Target, a virion structural protein from an unclassified Caudoviricetes phage: MSQREHIIEIMKTWATTNKCPPEEMALGHLSAMVIYNLRKEVNTIDIFLTPAQYNRWIEAGNEETEDDQGKFIVFYDFTRLRKMTKEQQGQLVNSYEVQVLHPLHLKETFEALEKIESRDPKVRAKDHRAVQDLDVFLRRYW

Starting minibinder, 63 residues: PLFFFFKSPFKDRRASLLLQPLFLRLYAAARAASGGGGGEPSEATARRLQRAAVREVRRRERQ

This is the structural model for those sequences.
Amino acid sequence: MSQREHIIEIMKTWATTNKCPPEEMALGHLSAMVIYNLRKEVNTIDIFLTPAQYNRWIEAGNEETEDDQGKFIVFYDFTRLRKMTKEQQGQLVNSYEVQVLHPLHLKETFEALEKIESRDPKVRAKDHRAVQDLDVFLRRYW
Amino acid sequence: PLFFFFKSPFKDRRASLLLQPLFLRLYAAARAASGGGGGEPSEATARRLQRAAVREVRRRERQ
């Protein structure tokens, strides 16, 4: 089973277990790039939730932490729960086996990350390559 | 929603990716067996299910 297939299984199992409607969740960041076949592997899974679903976790007392991409809740070690913006929620892609953030919004995320001057230059170079891959993808298929 | 902060004992990414869905399935089954009425599995039960999921991943790795 490919890592793409494992990520899809995790997404679906997570939705069922946590009683989250599939239409209120989407894979984002590097895990979304795996769904789009722009990347083979990831170390973390980013599940973006509508504000309503994300707030359930906050109201239940879960603690937020923060990285260069923003705030998130750690779930089960390598899964991160993040809140969708209005813009992200308005353009979710549902033509794959699971919902994913739009490639344009993924590109915007990596563009913002590569501009952070305090961020490791080697990591920023990887962000730039992600922007390039998403540009090609958007031109070819969108 | 789950409030537990479990860490995977596996350094191998593939094993860790197998672990989460196995645990989540066991957790969902335990919730269903309790009849649903505010019957979230206890932390002790969740840890037992985590250990069972880890044992299953290790069993598959030995084969």
């Amino acid at each position: 089973m490919s890592q793409r297939e494992h990520i899809i299984e995790i997404m679906k199992t997570w939705a069922t277990t946590n009683k989250c409607p599939p239409e209120e969740m989407a894979l984002g960041h590097l895990s979304a790039m795996v769904i789009y076949n722009l990347r083979k592997e990831v170390n973390t899974i980013d599940i973006f939730l509508t504000p309503a679903q994300y707030n359930r976790w906050i109201e239940a007392g879960n603690e937020e932490t923060e990285d260069d991409q923003g705030k998130f809740i750690v779930f089960y070690d390598f899964t991160r729960l993040r809140k969708m913006t209005k813009e992200q929620q308005g353009q979710l892609v549902n033509s794959y086996e699971v919902q994913v953030l739009h490639p344009l919004h993924l590109k915007e995320t990596f563009e913002a990350l590569e501009k952070i001057e305090s961020r490791d230059p080697k990591v920023r170079a990887k962000d730039h390559r992600a922007v390039q891959d998403l540009d090609v993808f958007l031109r070819r298929y969108w | 929603p789950l409030f537990f902060f479990f860490k995977s004992p596996f350094k191998d990414r593939r094993a860790s990716l197998l672990l989460q869905p196995l645990f989540l399935r066991l957790y969902a089954a335990a919730r269903a067996a309790s009849g649903g009425g505010g019957g979230e599995p206890s932390e002790a039960t969740a840890r037992r299910l985590q250990r069972a999921a880890v044992r299953e991943v290790r069993r598959r790795e030995r084969q």

The site spans the target's N-terminal helix, a strand and loop from Val74 to Thr79, and neighbors such as Val42, Ile45 and Trp57. All structures and binding effects here come from prediction, not measurement. Mutations are always in the binder, and the starting design, which has no reliable docked position, is the first running best.

Round 1 changes glutamine 20 to tryptophan, in the first helix. Provided this mutation is present, the binder's hold is predicted to loosen. Neither version docks convincingly, so no contact explains the loss, and the glutamine stays.

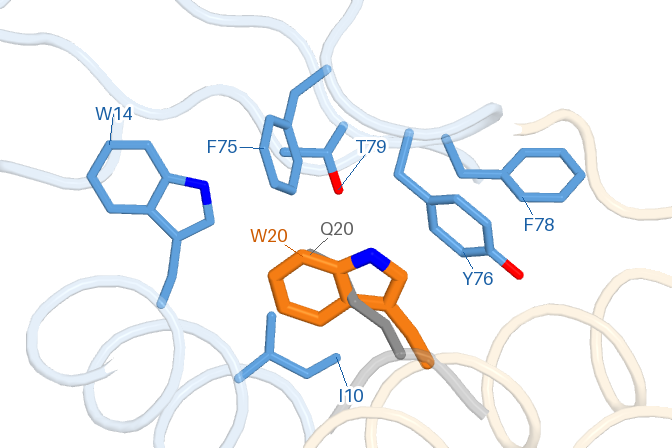
Glutamine 20 to tryptophan, with the old side chain gray, the new one orange and target residues, including Ile10, Trp14 and Phe78, blue. Only one of the repeated predictions is pictured each time, with dashes for its possible hydrogen bonds; a bond that most other predictions lack is treated as absent in the text.

Round 2 changes glutamine 50 to glutamate, in the second helix. After this mutation, the predicted affinity is lower. It adds a negative charge with little change of shape, but the placement remains too uncertain to say why that hurts. It is dropped.

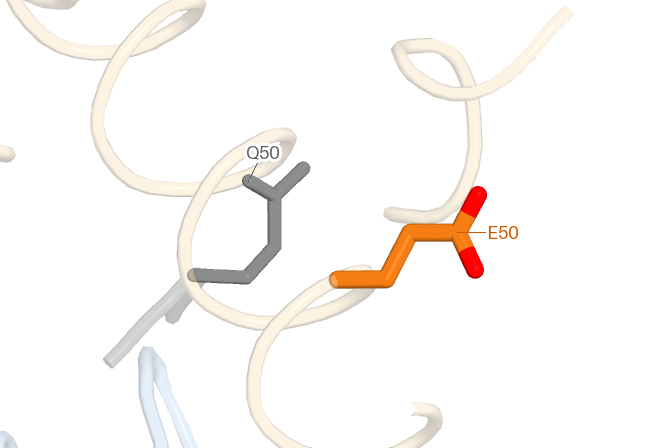
Glutamine 50 to glutamate, with the old binder laid onto the new pose and no target residue close enough to draw.

Round 3 changes serine 8 to tyrosine, in the opening loop, and glutamine 20 to glutamate. Think of the pair as a downgrade to predicted binding. With docking still unresolved, neither the ring nor the charge can be singled out, and both are discarded.

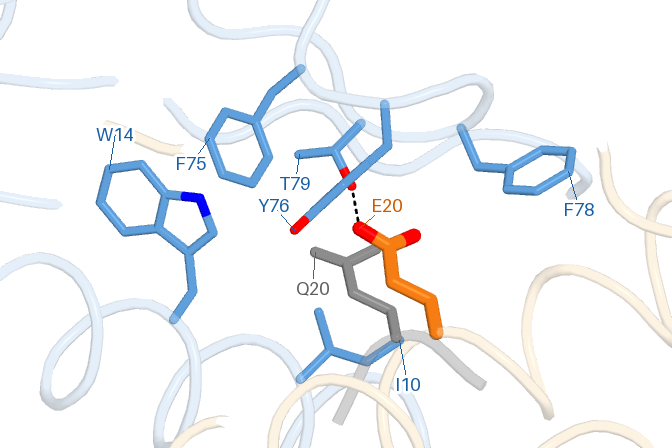
Glutamine 20 to glutamate, with target Ile10, Tyr76, Phe78 and Thr79.

Round 4 changes arginine 31 to tyrosine, in the first helix. With it, the modelled hold loosens. There is again no dependable interface to interpret, and the starting design remains the running best.

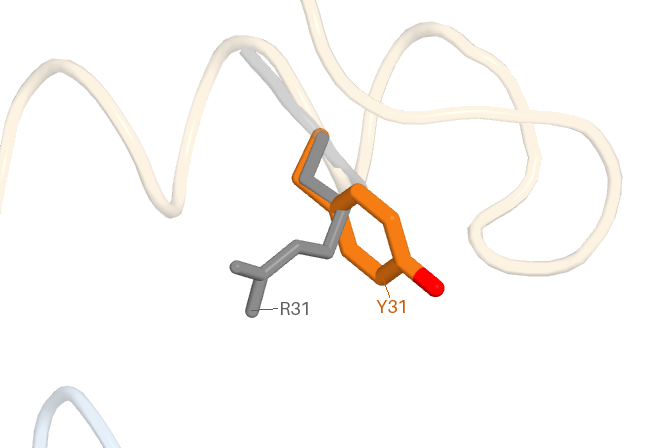
Arginine 31 to tyrosine, with the old binder laid onto the new pose and no target residue near enough to show.

Round 5 changes proline 21 to isoleucine, in the middle of the first helix. After this mutation, the predicted affinity is higher. A well-defined complex appears, with Ile21 resting against target His6, Glu9 and Ile10. Proline lacks the amide hydrogen a helix needs, so the replacement probably regularizes the helix while adding nonpolar surface. This becomes the running best.

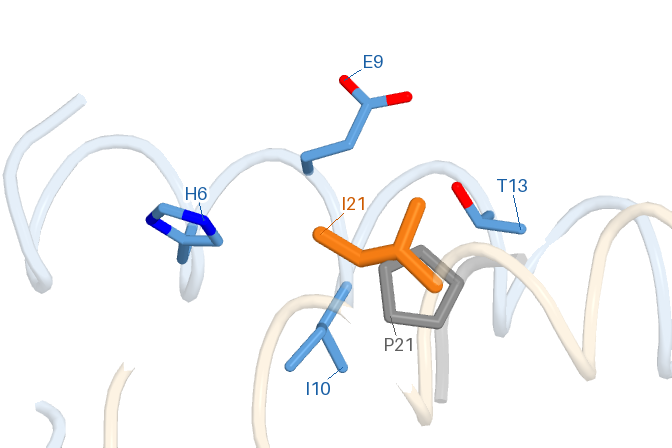
Proline 21 to isoleucine, with target His6, Glu9, Ile10 and Thr13.

Round 6 changes leucine 24 to valine and arginine 31 to glutamate. Think of this as a large downgrade to computed binding. In the running best, Leu24 lies against target Thr13, Trp14, Thr17 and Phe75, while Arg31 hydrogen-bonds to the backbone of target Thr17 and touches Lys19. The mutant no longer docks reliably. Valine's shorter reach or the lost hydrogen bond could be responsible, and neither mutation is kept.

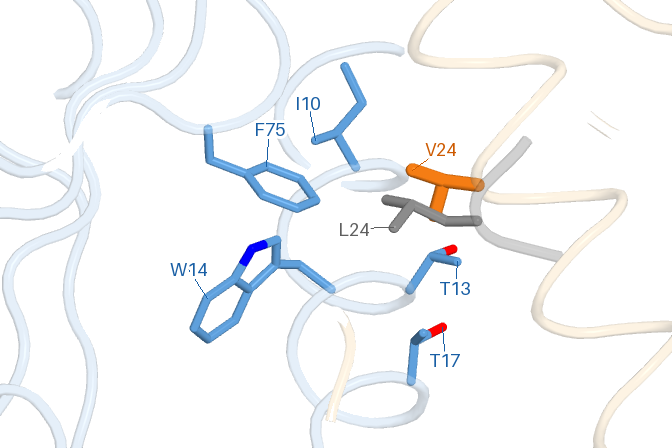
Leucine 24 to valine, with target Thr13, Trp14, Thr17 and Phe75.

Round 7 changes phenylalanine 5 to serine, in the opening loop, and leucine 24 to tyrosine. Provided both are present, the hold is expected to loosen. The binder's position becomes uncertain again. Serine removes the ring that covers target Val74, and tyrosine may crowd the space beside target Trp14, but the effects cannot be separated. Both are dropped.

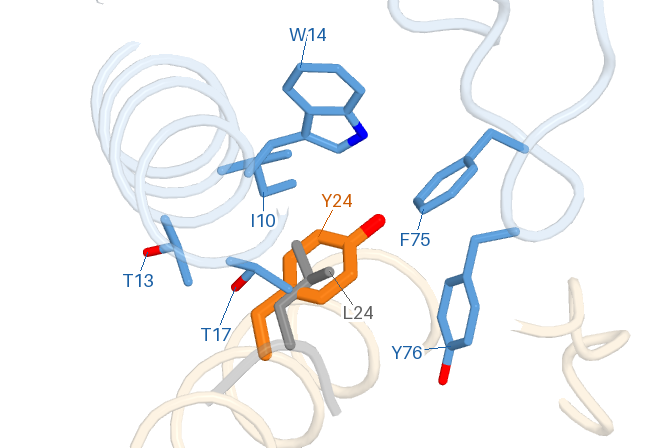
Leucine 24 to tyrosine, with target Thr13, Trp14, Phe75 and Tyr76.

Round 8 changes phenylalanine 23 to methionine, in the first helix. Afterward, the predicted affinity is about the same. Both side chains lean on target Tyr76, suggesting that this contact needs no ring. At target Asn62, a backbone hydrogen bond from binder Pro1 replaces a contact from binder Phe3. The running best keeps Phe23.

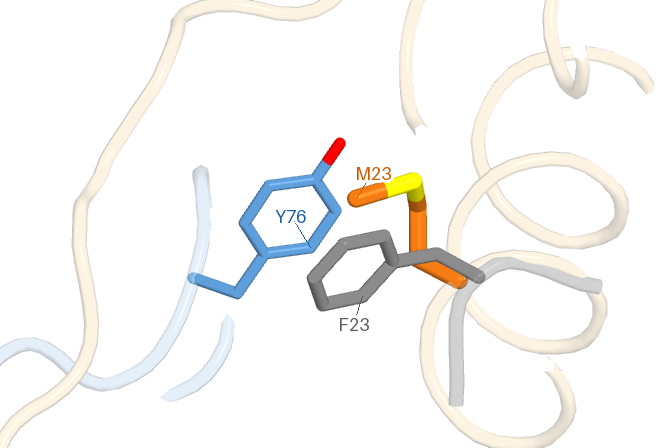
Phenylalanine 23 to methionine, with target Tyr76.

Round 9 changes isoleucine 21 to valine. Think of it as a downgrade to modelled binding. Isoleucine's fit against target His6, Glu9 and Ile10 gives way to an unsettled complex. Valine is only one carbon smaller, so removing proline is apparently not enough, and reach probably matters too. Ile21 stays.

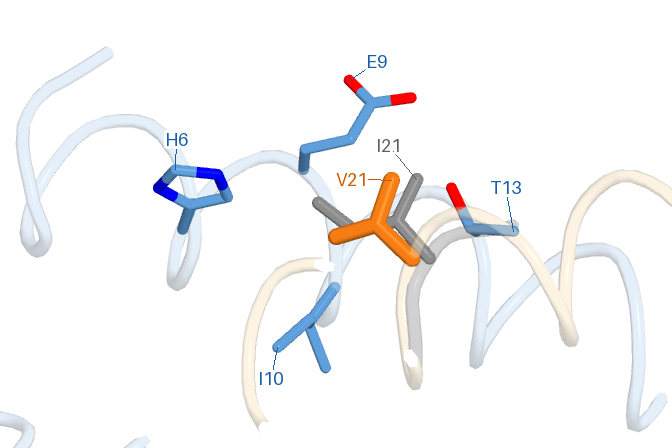
Isoleucine 21 to valine, with target His6, Glu9 and Ile10.

Round 10 changes leucine 17 to isoleucine, in the first helix. With this mutation, the predicted hold loosens. Leucine nestles among target Gln3, His6, Ile10, Ile45 and Phe78, whereas its isomer yields no trustworthy placement. Branching next to the backbone may suit this pocket or the helix poorly, and the mutation is rejected.

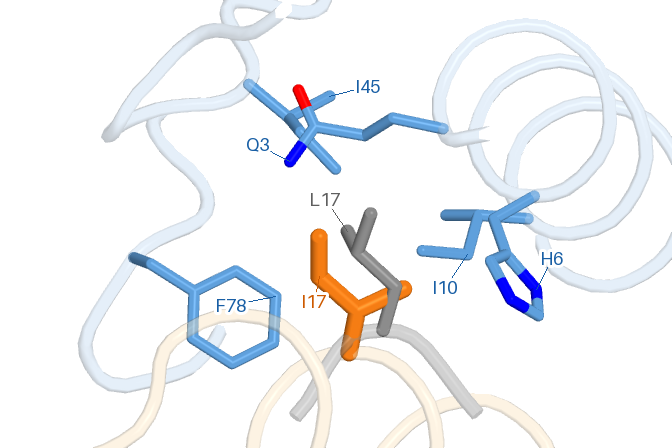
Leucine 17 to isoleucine, with target His6, Ile10, Ile45 and Phe78.

Round 11 changes alanine 28 to threonine, in the first helix. After this mutation, the computed affinity is higher. Alanine only grazes target Thr17, while threonine hydrogen-bonds to it. A small hydroxyl-bearing side chain seems well matched to this polar neighbor, and Thr28 joins the running best.

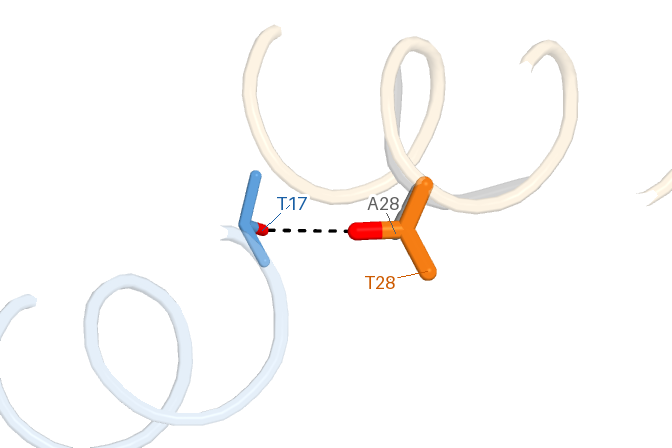
Alanine 28 to threonine, with target Thr17.

Round 12 changes leucine 24 to glutamine. Think of it as roughly neutral for predicted binding. Glutamine gives up leucine's packing with target Thr17 and Phe75 but hydrogen-bonds to target Thr13 and the backbone of Ile10. Elsewhere, binder Glu40 gains a salt bridge to target Lys19, and binder Arg31 touches that lysine and bonds to the backbone of target Thr16. The gains may simply offset the lost packing and the cost of burying an amide. The running best is unchanged.

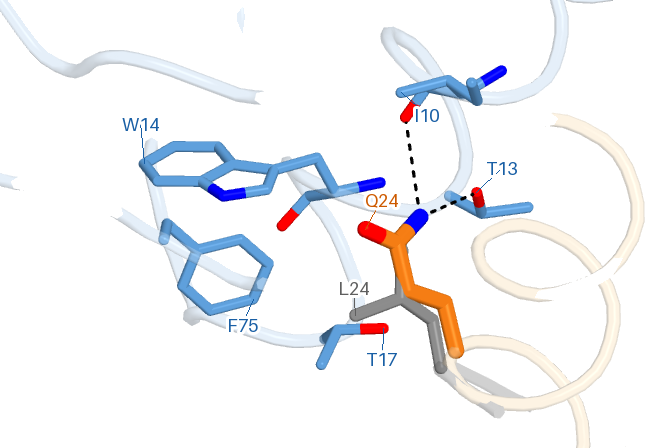
Leucine 24 to glutamine, with target Ile10, Thr13, Trp14 and Thr17.

Round 13 changes leucine 17 to phenylalanine. Provided the ring is present, the hold is predicted to tighten. It keeps all of leucine's partners and also reaches target Ile7 and Val42, while binder Gln20 shifts from target Ile10 to Phe78. The largely hydrophobic pocket seems to have room that leucine leaves unfilled. Phe17 is carried forward.

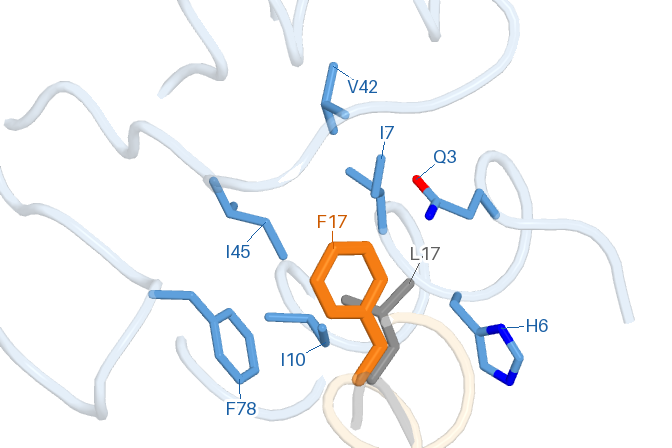
Leucine 17 to phenylalanine, with target Ile7, Ile10, Val42, Ile45 and Phe78.

Round 14 changes arginine 14 to glutamine, in the first helix. After this mutation, the expected affinity is about the same. The side chain trades target His6 for Gln3, and binder Pro1 loses touch with target Arg56. The positive charge appears dispensable, but the running best stays as it is.

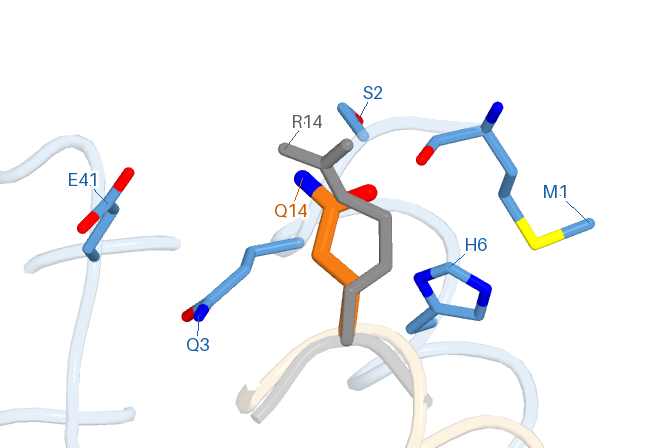
Arginine 14 to glutamine, with target Gln3 and His6.

Round 15 combines arginine 14 to glutamine with leucine 24 to glutamine. Think of the pair as an upgrade to predicted binding. Gln14 again moves to target Gln3. Gln24 again hydrogen-bonds to target Thr13 and the Ile10 backbone, and this time retains packing with Thr17. Binder Gln20 regains target Ile10, and binder Glu40 pairs with target Lys19. Each mutation was neutral alone, though Gln24 was tested before Phe17 arrived, so the gain may depend on either neighbor. Both enter the running best.

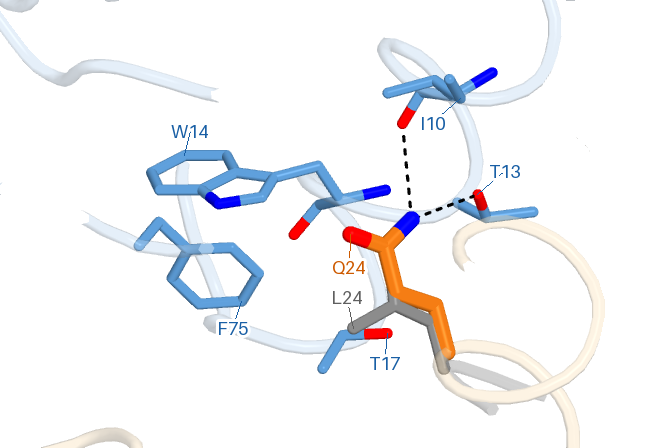
Leucine 24 to glutamine, with target Ile10, Thr13, Trp14, Thr17 and Phe75.

Round 16 changes lysine 7 to glutamate, in the opening loop, and arginine 31 to glutamine. With both present, the modelled hold stays about level. Position 7 touches target Asp77 with either charge. Gln31 keeps the hydrogen bond to the target's Thr17 backbone and sheds both the contact and the like-charge repulsion with Lys19, while binder Gln24 loses its packing on target Thr17. These effects may cancel, and neither mutation is kept.

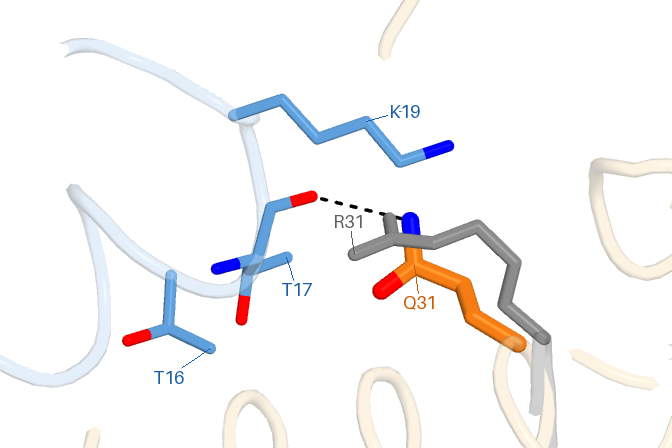
Arginine 31 to glutamine, with target Thr16, Thr17 and Lys19.

The overall best is the round 15 design, carrying Gln14, Phe17, Ile21, Gln24 and Thr28. It is predicted to bind far better than the start, with a confidently modelled interface.

Its sequence: PLFFFFKSPFKDRQASFLLQILFQRLYTAARAASGGGGGEPSEATARRLQRAAVREVRRRERQ

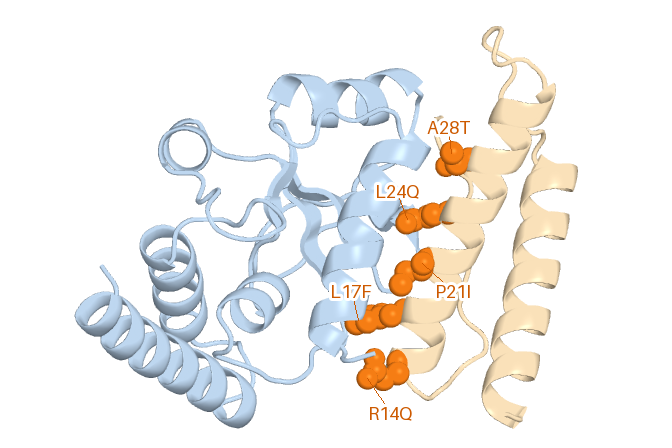
The whole final complex, with the target pale blue, the binder pale orange and side chains that differ from the start as orange spheres.

For this target, the predictions favor an unbroken binder helix with phenylalanine at 17, filling the pocket around target Ile7, Ile10, Val42, Ile45 and Phe78, and isoleucine at 21, against target His6, Glu9 and Ile10. Farther along, they favor hydrogen bonding: threonine at 28 for target Thr17 and, alongside Gln14 and Phe17, glutamine at 24 for target Thr13 and the Ile10 backbone. Position 23 accepts phenylalanine or methionine against target Tyr76. The model also lays binder Phe3, Phe5 and Phe6 along target Val74 to Asp77, and pairs binder Arg25 and Glu40 with target Glu9 and Lys19, though none of these is tested alone.

The predictions disfavor proline or valine at 21 and isoleucine at 17. Valine or tyrosine at 24 is suspect, but each is seen only with a second mutation. The losses at 20, 31 and 50 in the early rounds are weaker warnings, since they arise before the binder has a settled position.